# Shaping a minibinder against a Maricaulis DUF4410 protein

The target was a DUF4410 domain-containing protein from Maricaulis, and the sequence used may represent just one domain of it. Its binding site combined arginine-bearing helices with loops offering hydroxyl groups, exposed backbone and nonpolar side chains.

Target sequence: MLRLMTKTFSLAAAAALSLSAGAALAAEPVSIAPIQIGDALAARADEIGEREFDRLKEILRSDLERELAGHLGENGSVLHVTIIDADPNRPTMAALAARPGLSMESFGIGGASLAAELVSSSGATLQTYSYAWRSHTISNAAYASTWSDARRTFNRFAAEIGDSIDTGIADGS

Starting binder, 76 residues long: DDDDFFTDDEMDYLDDFKEIVETYKKYQASKDPEEKKKIARPVKYMIKQLLKAIKNNKKLNRLFRKQFSKILADLQ

Two binder helices faced the site. Helix 1 lay against target R51, R55, R151 and the loop around S145, while helix 2 met target M93, L96, A97 and M104. Each variant was built from the best design so far, called the parent, and compared with it. All structures and outcomes here were predicted by computation, and none was checked by experiment.

## 1. D16->F, P42->N and A53->E

In the starting binder, D16 formed a salt bridge with target R55 and hydrogen-bonded to T146. Binder P42 rested on target M93, L96 and A97, and binder A53 on target Y143. Binding was evaluated for D16->F, P42->N and A53->E together, which were predicted to hurt it. No reliable bound structure emerged, and no single substitution could be blamed.

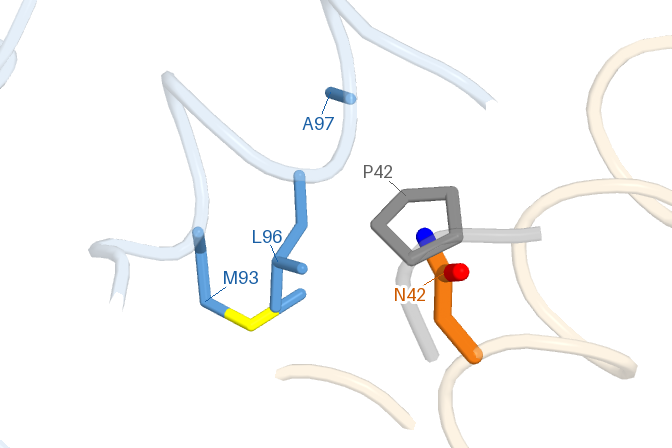
Binder P42->N is shown near target M93, L96 and A97, with the old side chain gray, the new one orange and target residues blue. Dashes in these pictures mark polar contacts in a single prediction; the text counts only contacts that most of the models share.

## 2. Y13->P

Y13->P replaced a helix 1 tyrosine that hydrogen-bonded to the backbone of target Y143 and touched A144 and S145. The prediction was a poorer binder than the parent. Its placement was uncertain, but proline lacks a backbone amide hydrogen and may have disturbed the helix.

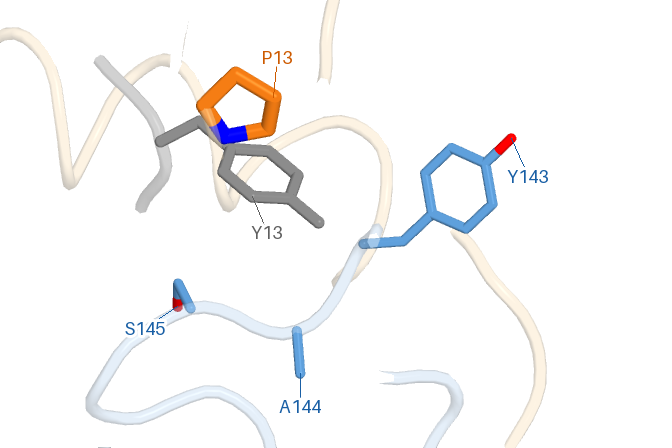
Binder Y13->P is shown beside target Y143, A144 and S145.

## 3. D16->S, R41->L and A53->V

D16->S shortened the binder's link to target R55 and T146, R41->L removed an arginine that hydrogen-bonded to the backbone of target P100, and A53->V added bulk against target Y143. With these substitutions, predicted affinity slipped. The variant could not be placed reliably. Like variant 1, it lacked D16, a possible but unproven common cause.

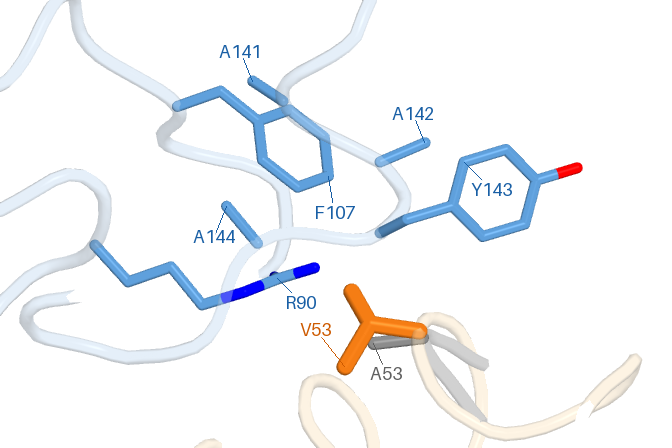
Binder A53->V is overlaid on the parent's pose near target R90, F107, Y143 and A144.

## 4. R41->V, Q49->W and A53->Y

On binder helix 2, R41, Q49 and A53 touched target P100, M104 and Y143, respectively. When evaluated together, R41->V, Q49->W and A53->Y neither helped nor hurt predicted binding. There was no dependable structure to interpret, and the substitutions could have been individually neutral or have cancelled out.

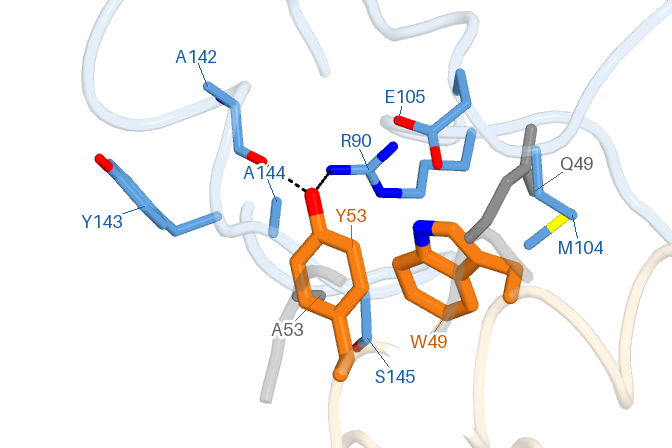
Binder Q49->W and A53->Y are shown with target R90, M104, Y143 and A144.

## 5. M46->I

M46->I introduced a branched side chain where the binder's methionine lay against target T92, M93 and L96. The variant was predicted to be on par with the parent. Keeping a nonpolar residue may have sufficed, although the new contacts remained uncertain.

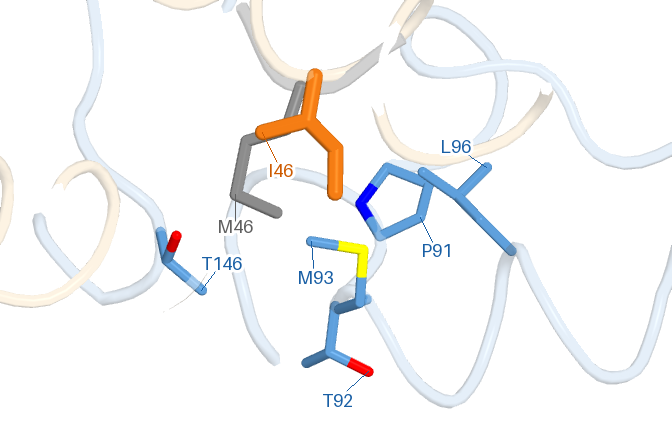
Binder M46->I is shown near target T92, M93 and L96.

## 6. E19->M

Binder E19 touched target R51 and M93 and paired with R55, but also sat near the like charge of target E52. Where E19->M was made, modelled affinity fell. No trustworthy pose was found; perhaps methionine gave up the salt bridge without offering enough in return. The starting design remained the parent.

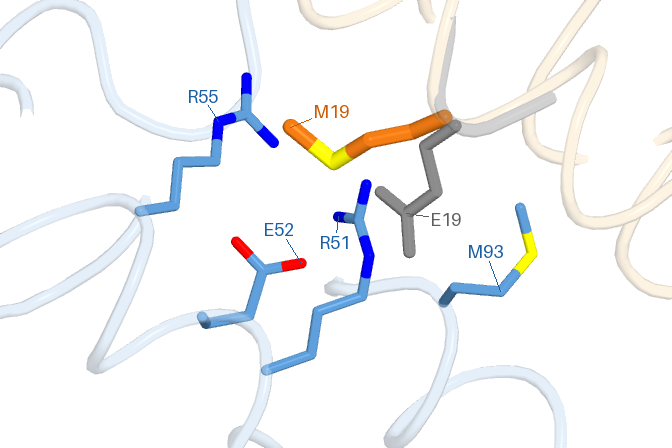
Binder E19->M is overlaid on the parent's pose beside target R51, E52, R55 and M93.

## 7. E19->Y

E19->Y put an aromatic ring in place of the same binder glutamate, amid target R51, E52, R55 and M93. On evaluation, it helped predicted binding greatly, and this variant became the parent.

Y19 lay against target R51, M93 and A94, and the binder shifted. Binder D9 gained a hydrogen bond to target S145, while some polar contacts disappeared, including binder D15's salt bridge to target R151. Methionine had also removed the repulsion from target E52, so the gain probably depended on tyrosine's broad ring and the accompanying shift.

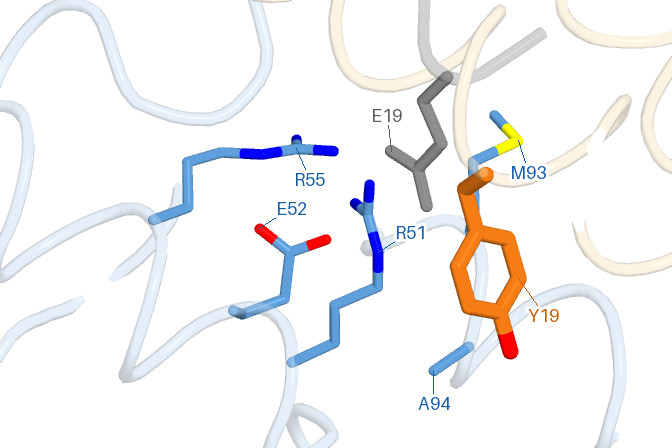
Binder E19->Y is shown among target R51, E52, R55, M93 and A94.

## 8. D16->Y

In the new parent, D16 paired with target R55, touched M93 and lay close to E52. D16->Y gave what was predicted to be a far poorer binder. Its bound arrangement was unresolved, but lost charge pairing and added bulk were plausible causes, consistent with variants 1 and 3.

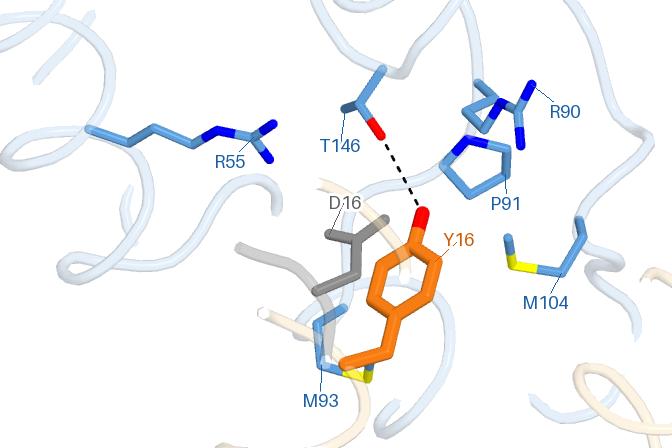
Binder D16->Y is shown near target R55, M93 and T146.

## 9. D12->T

Binder D12 formed a salt bridge with target R151 and hydrogen-bonded to S145 and the backbone of W147. With D12->T, computed affinity dropped sharply. In a shifted pose, threonine kept a hydrogen bond to target S145 and touched S148 and R151, but lost the salt bridge and the bond to W147. A hydroxyl apparently could not do the carboxylate's job.

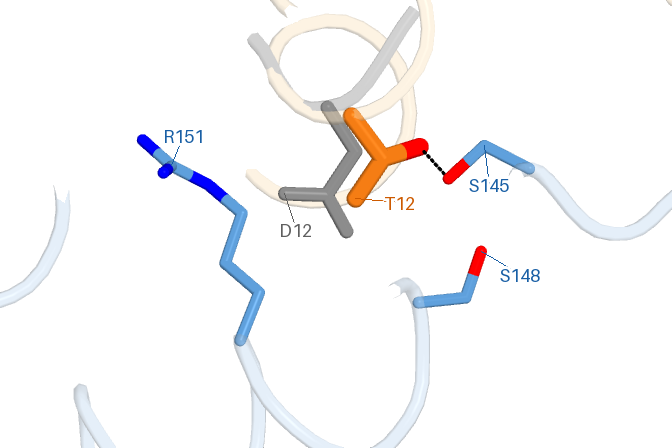
Binder D12->T is shown with target S145, S148 and R151, with the parent overlaid on the new pose.

## 10. D12->Y

D12->Y placed a much larger residue at the binder's link to target S145, W147 and R151. This substitution was predicted to hurt binding badly. The binder moved, and tyrosine leaned on target S148, R151 and R152 without the aspartate's polar bonds. Both replacements suggested that this position needed a compact, negatively charged side chain.

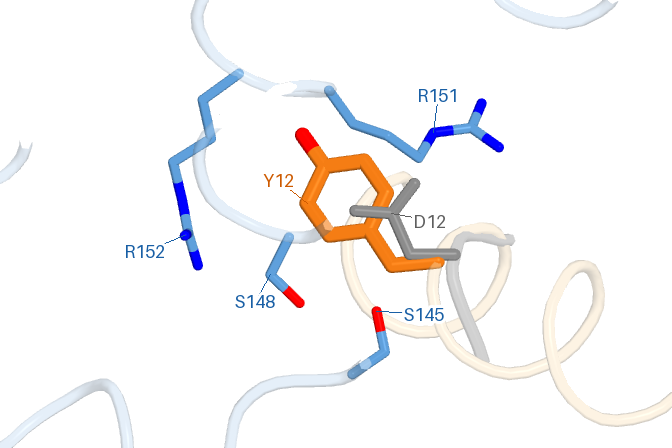
Binder D12->Y is shown with target S145, S148, R151 and R152, with the parent overlaid on the new pose.

## 11. D15->Q, T23->D and V43->A

Binder D15 formed a salt bridge with target R55, whereas binder T23 and V43 had no consistent partner on the target. D15->Q, T23->D and V43->A together gave a better predicted binder, and all three were carried forward.

Q15 still lay against target R55, D23 paired with target R51, and A43 grazed target M93. As the pose adjusted, binder D16 regained a hydrogen bond to target T146. Binder Y19 left target M93, settling against R55 and hydrogen-bonding to the backbone of R51. The new salt bridge may have contributed, but no substitution was tested alone.

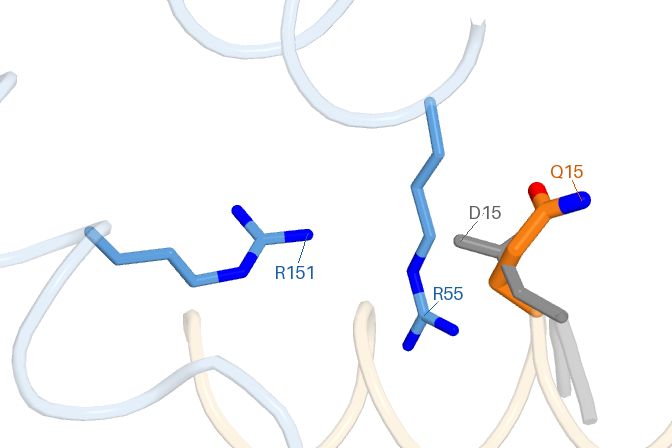
Binder D15->Q is shown beside target R55 and R151.

## 12. Q49->W

Binder Q49 touched only target M104 in this parent. Where Q49->W was made, predicted affinity climbed, giving a new parent. Tryptophan reached target R90 and A144 as well as M104, so its large ring probably helped by covering more surface. The same substitution had appeared in the neutral variant 4, where its companions or the different parent may have hidden its value.

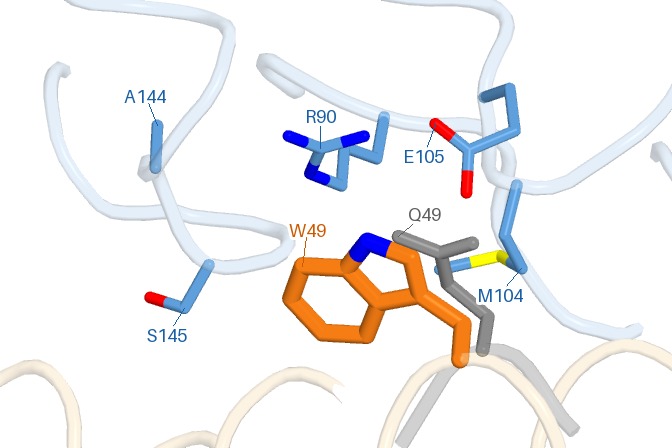
Binder Q49->W is shown with target R90, M104 and A144.

## 13. D9->S, Y19->H and D23->W

Binder D9 hydrogen-bonded to target S145 and S148, binder Y19 lay against target R51, E52 and R55, and binder D23 paired with target R51. Binding was evaluated for D9->S, Y19->H and D23->W, which together hurt it severely in the prediction. No credible pose emerged. Several interactions had been altered at once, so their separate costs were unknown.

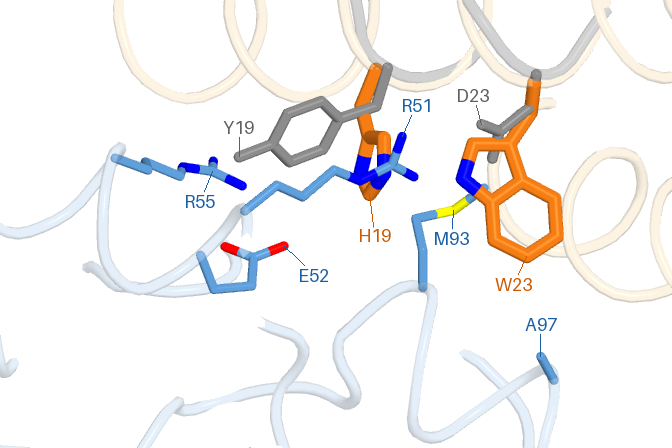
Binder Y19->H and D23->W are overlaid on the parent's pose near target R51, E52 and R55.

## 14. D9->Q

D9->Q changed only the binder aspartate that bonded to target S145 and S148. The result was expected to bind far more weakly than the parent. Glutamine merely brushed target Y143 and R152, and binder D12 traded its bonds to target R55 and S145 for ones to S148 and R152. The short aspartate probably both held the serines and helped position its neighbour.

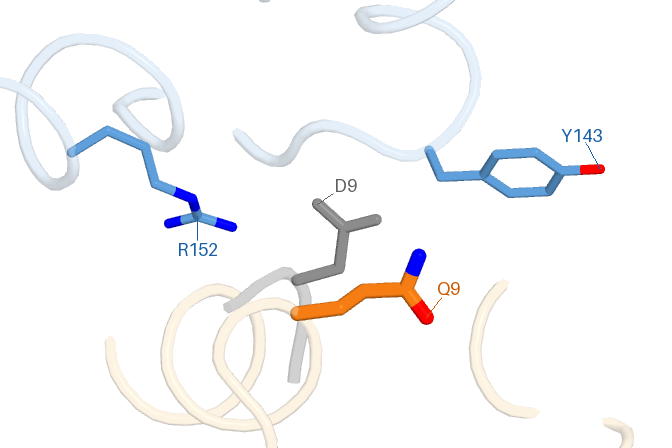
Binder D9->Q is shown near target Y143 and R152, with the parent overlaid on the new pose.

## 15. Q15->Y

Binder Q15 rested against target R55. With Q15->Y, modelled affinity was essentially preserved, and the parent was kept. Tyrosine retained that contact, reached target I59 and hydrogen-bonded to E58. Meanwhile, binder D9 and D12 lost packing against target S145 and W147, respectively, which may have offset the gains.

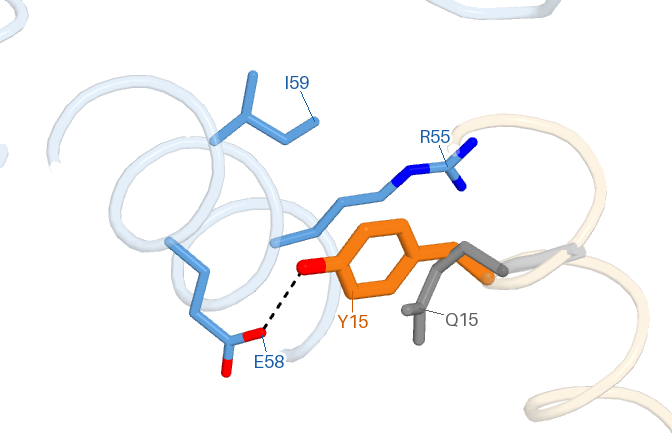
Binder Q15->Y is shown with target R55, E58 and I59.

## 16. P42->F

P42->F enlarged a binder residue nestled against target L96 and A97. The evaluation predicted a large loss of binding. Phenylalanine touched target M93 and L96 in a shifted pose, and hydrogen bonds from binder D16 to target T146 and from binder R41 to the backbone of target L96 disappeared. The ring may have been too bulky here, or proline may have mattered for the local helix shape.

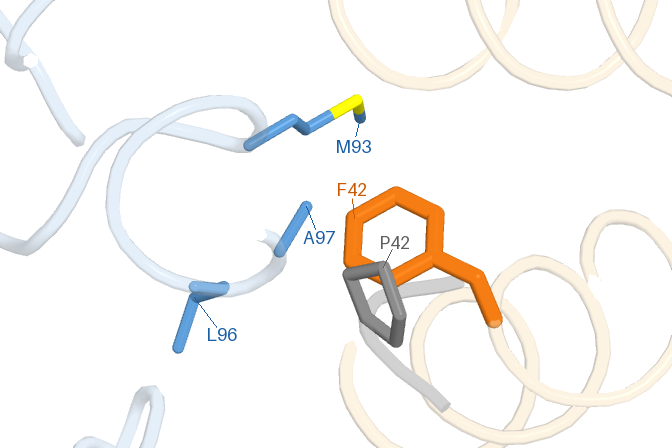
Binder P42->F is shown beside target M93, L96 and A97.

## 17. R41->Y

Binder R41 hydrogen-bonded to the backbone at target L96 and P100 and lay against P100. R41->Y yielded a binder predicted to be level with the parent, and it was not adopted. Tyrosine kept only the packing against target P100, suggesting that the hydrogen bonds offered little net benefit.

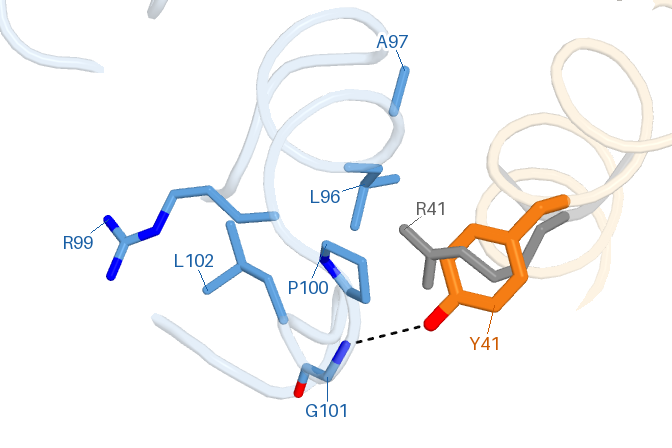
Binder R41->Y is shown near target L96, R99 and P100.

## 18. R41->N

R41->N shortened the same binder side chain that reached target L96 and P100. Predicted affinity held about steady, and the parent stayed. Asparagine made no lasting contact with the target, reinforcing the inference that this position contributed little. Exposed hydrogen bonds often gain little over the bonds to water that they replace.

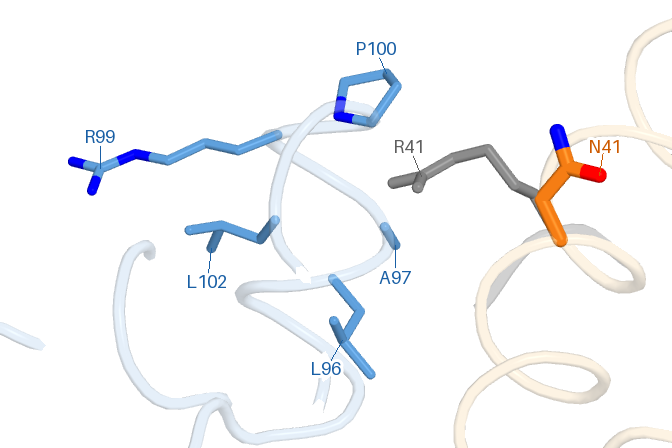
Binder R41->N is shown near target L96, R99 and P100.

## The resulting design

The best design was variant 12, which carried D15->Q, E19->Y, T23->D, V43->A and Q49->W. It was predicted to bind far better than the start, and its interface was modelled with confidence.

Final sequence: DDDDFFTDDEMDYLQDFKYIVEDYKKYQASKDPEEKKKIARPAKYMIKWLLKAIKNNKKLNRLFRKQFSKILADLQ

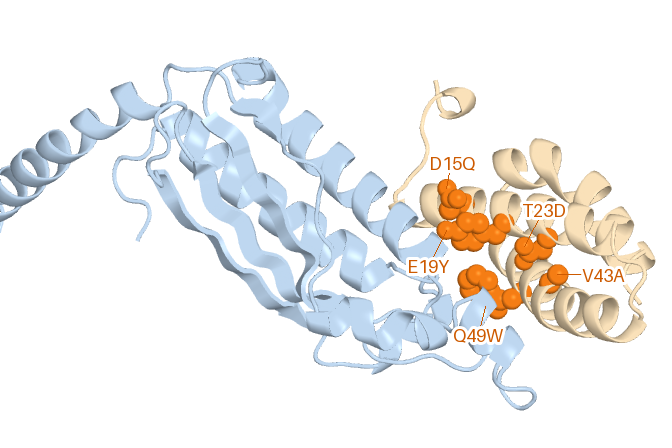
The final complex is shown with the target pale blue, the binder pale orange and side chains that differ from the start as orange spheres.

## What this target wanted from a binder

On binder helix 1, the predictions favored short acidic side chains: D9 for target S145 and S148, D12 for target R55, R151, S145 and the W147 backbone, and D16 for target R55 and T146. They also favored tyrosine at binder position 19, against target R51 and R55. An aspartate at binder position 23 paired with target R51, although its benefit was never isolated.

On helix 2, the predictions favored nonpolar groups sized to the available space: compact P42 against target L96 and A97, and broad W49 across target R90, M104 and A144. Binder position 41 tolerated tyrosine or asparagine, position 15 accepted glutamine or tyrosine, and position 46 accepted isoleucine in the starting design.

The changes to avoid, according to the predictions, were replacing binder D9, D12 or D16, putting proline at position 13 or methionine at 19, and adding a bulky ring at 42.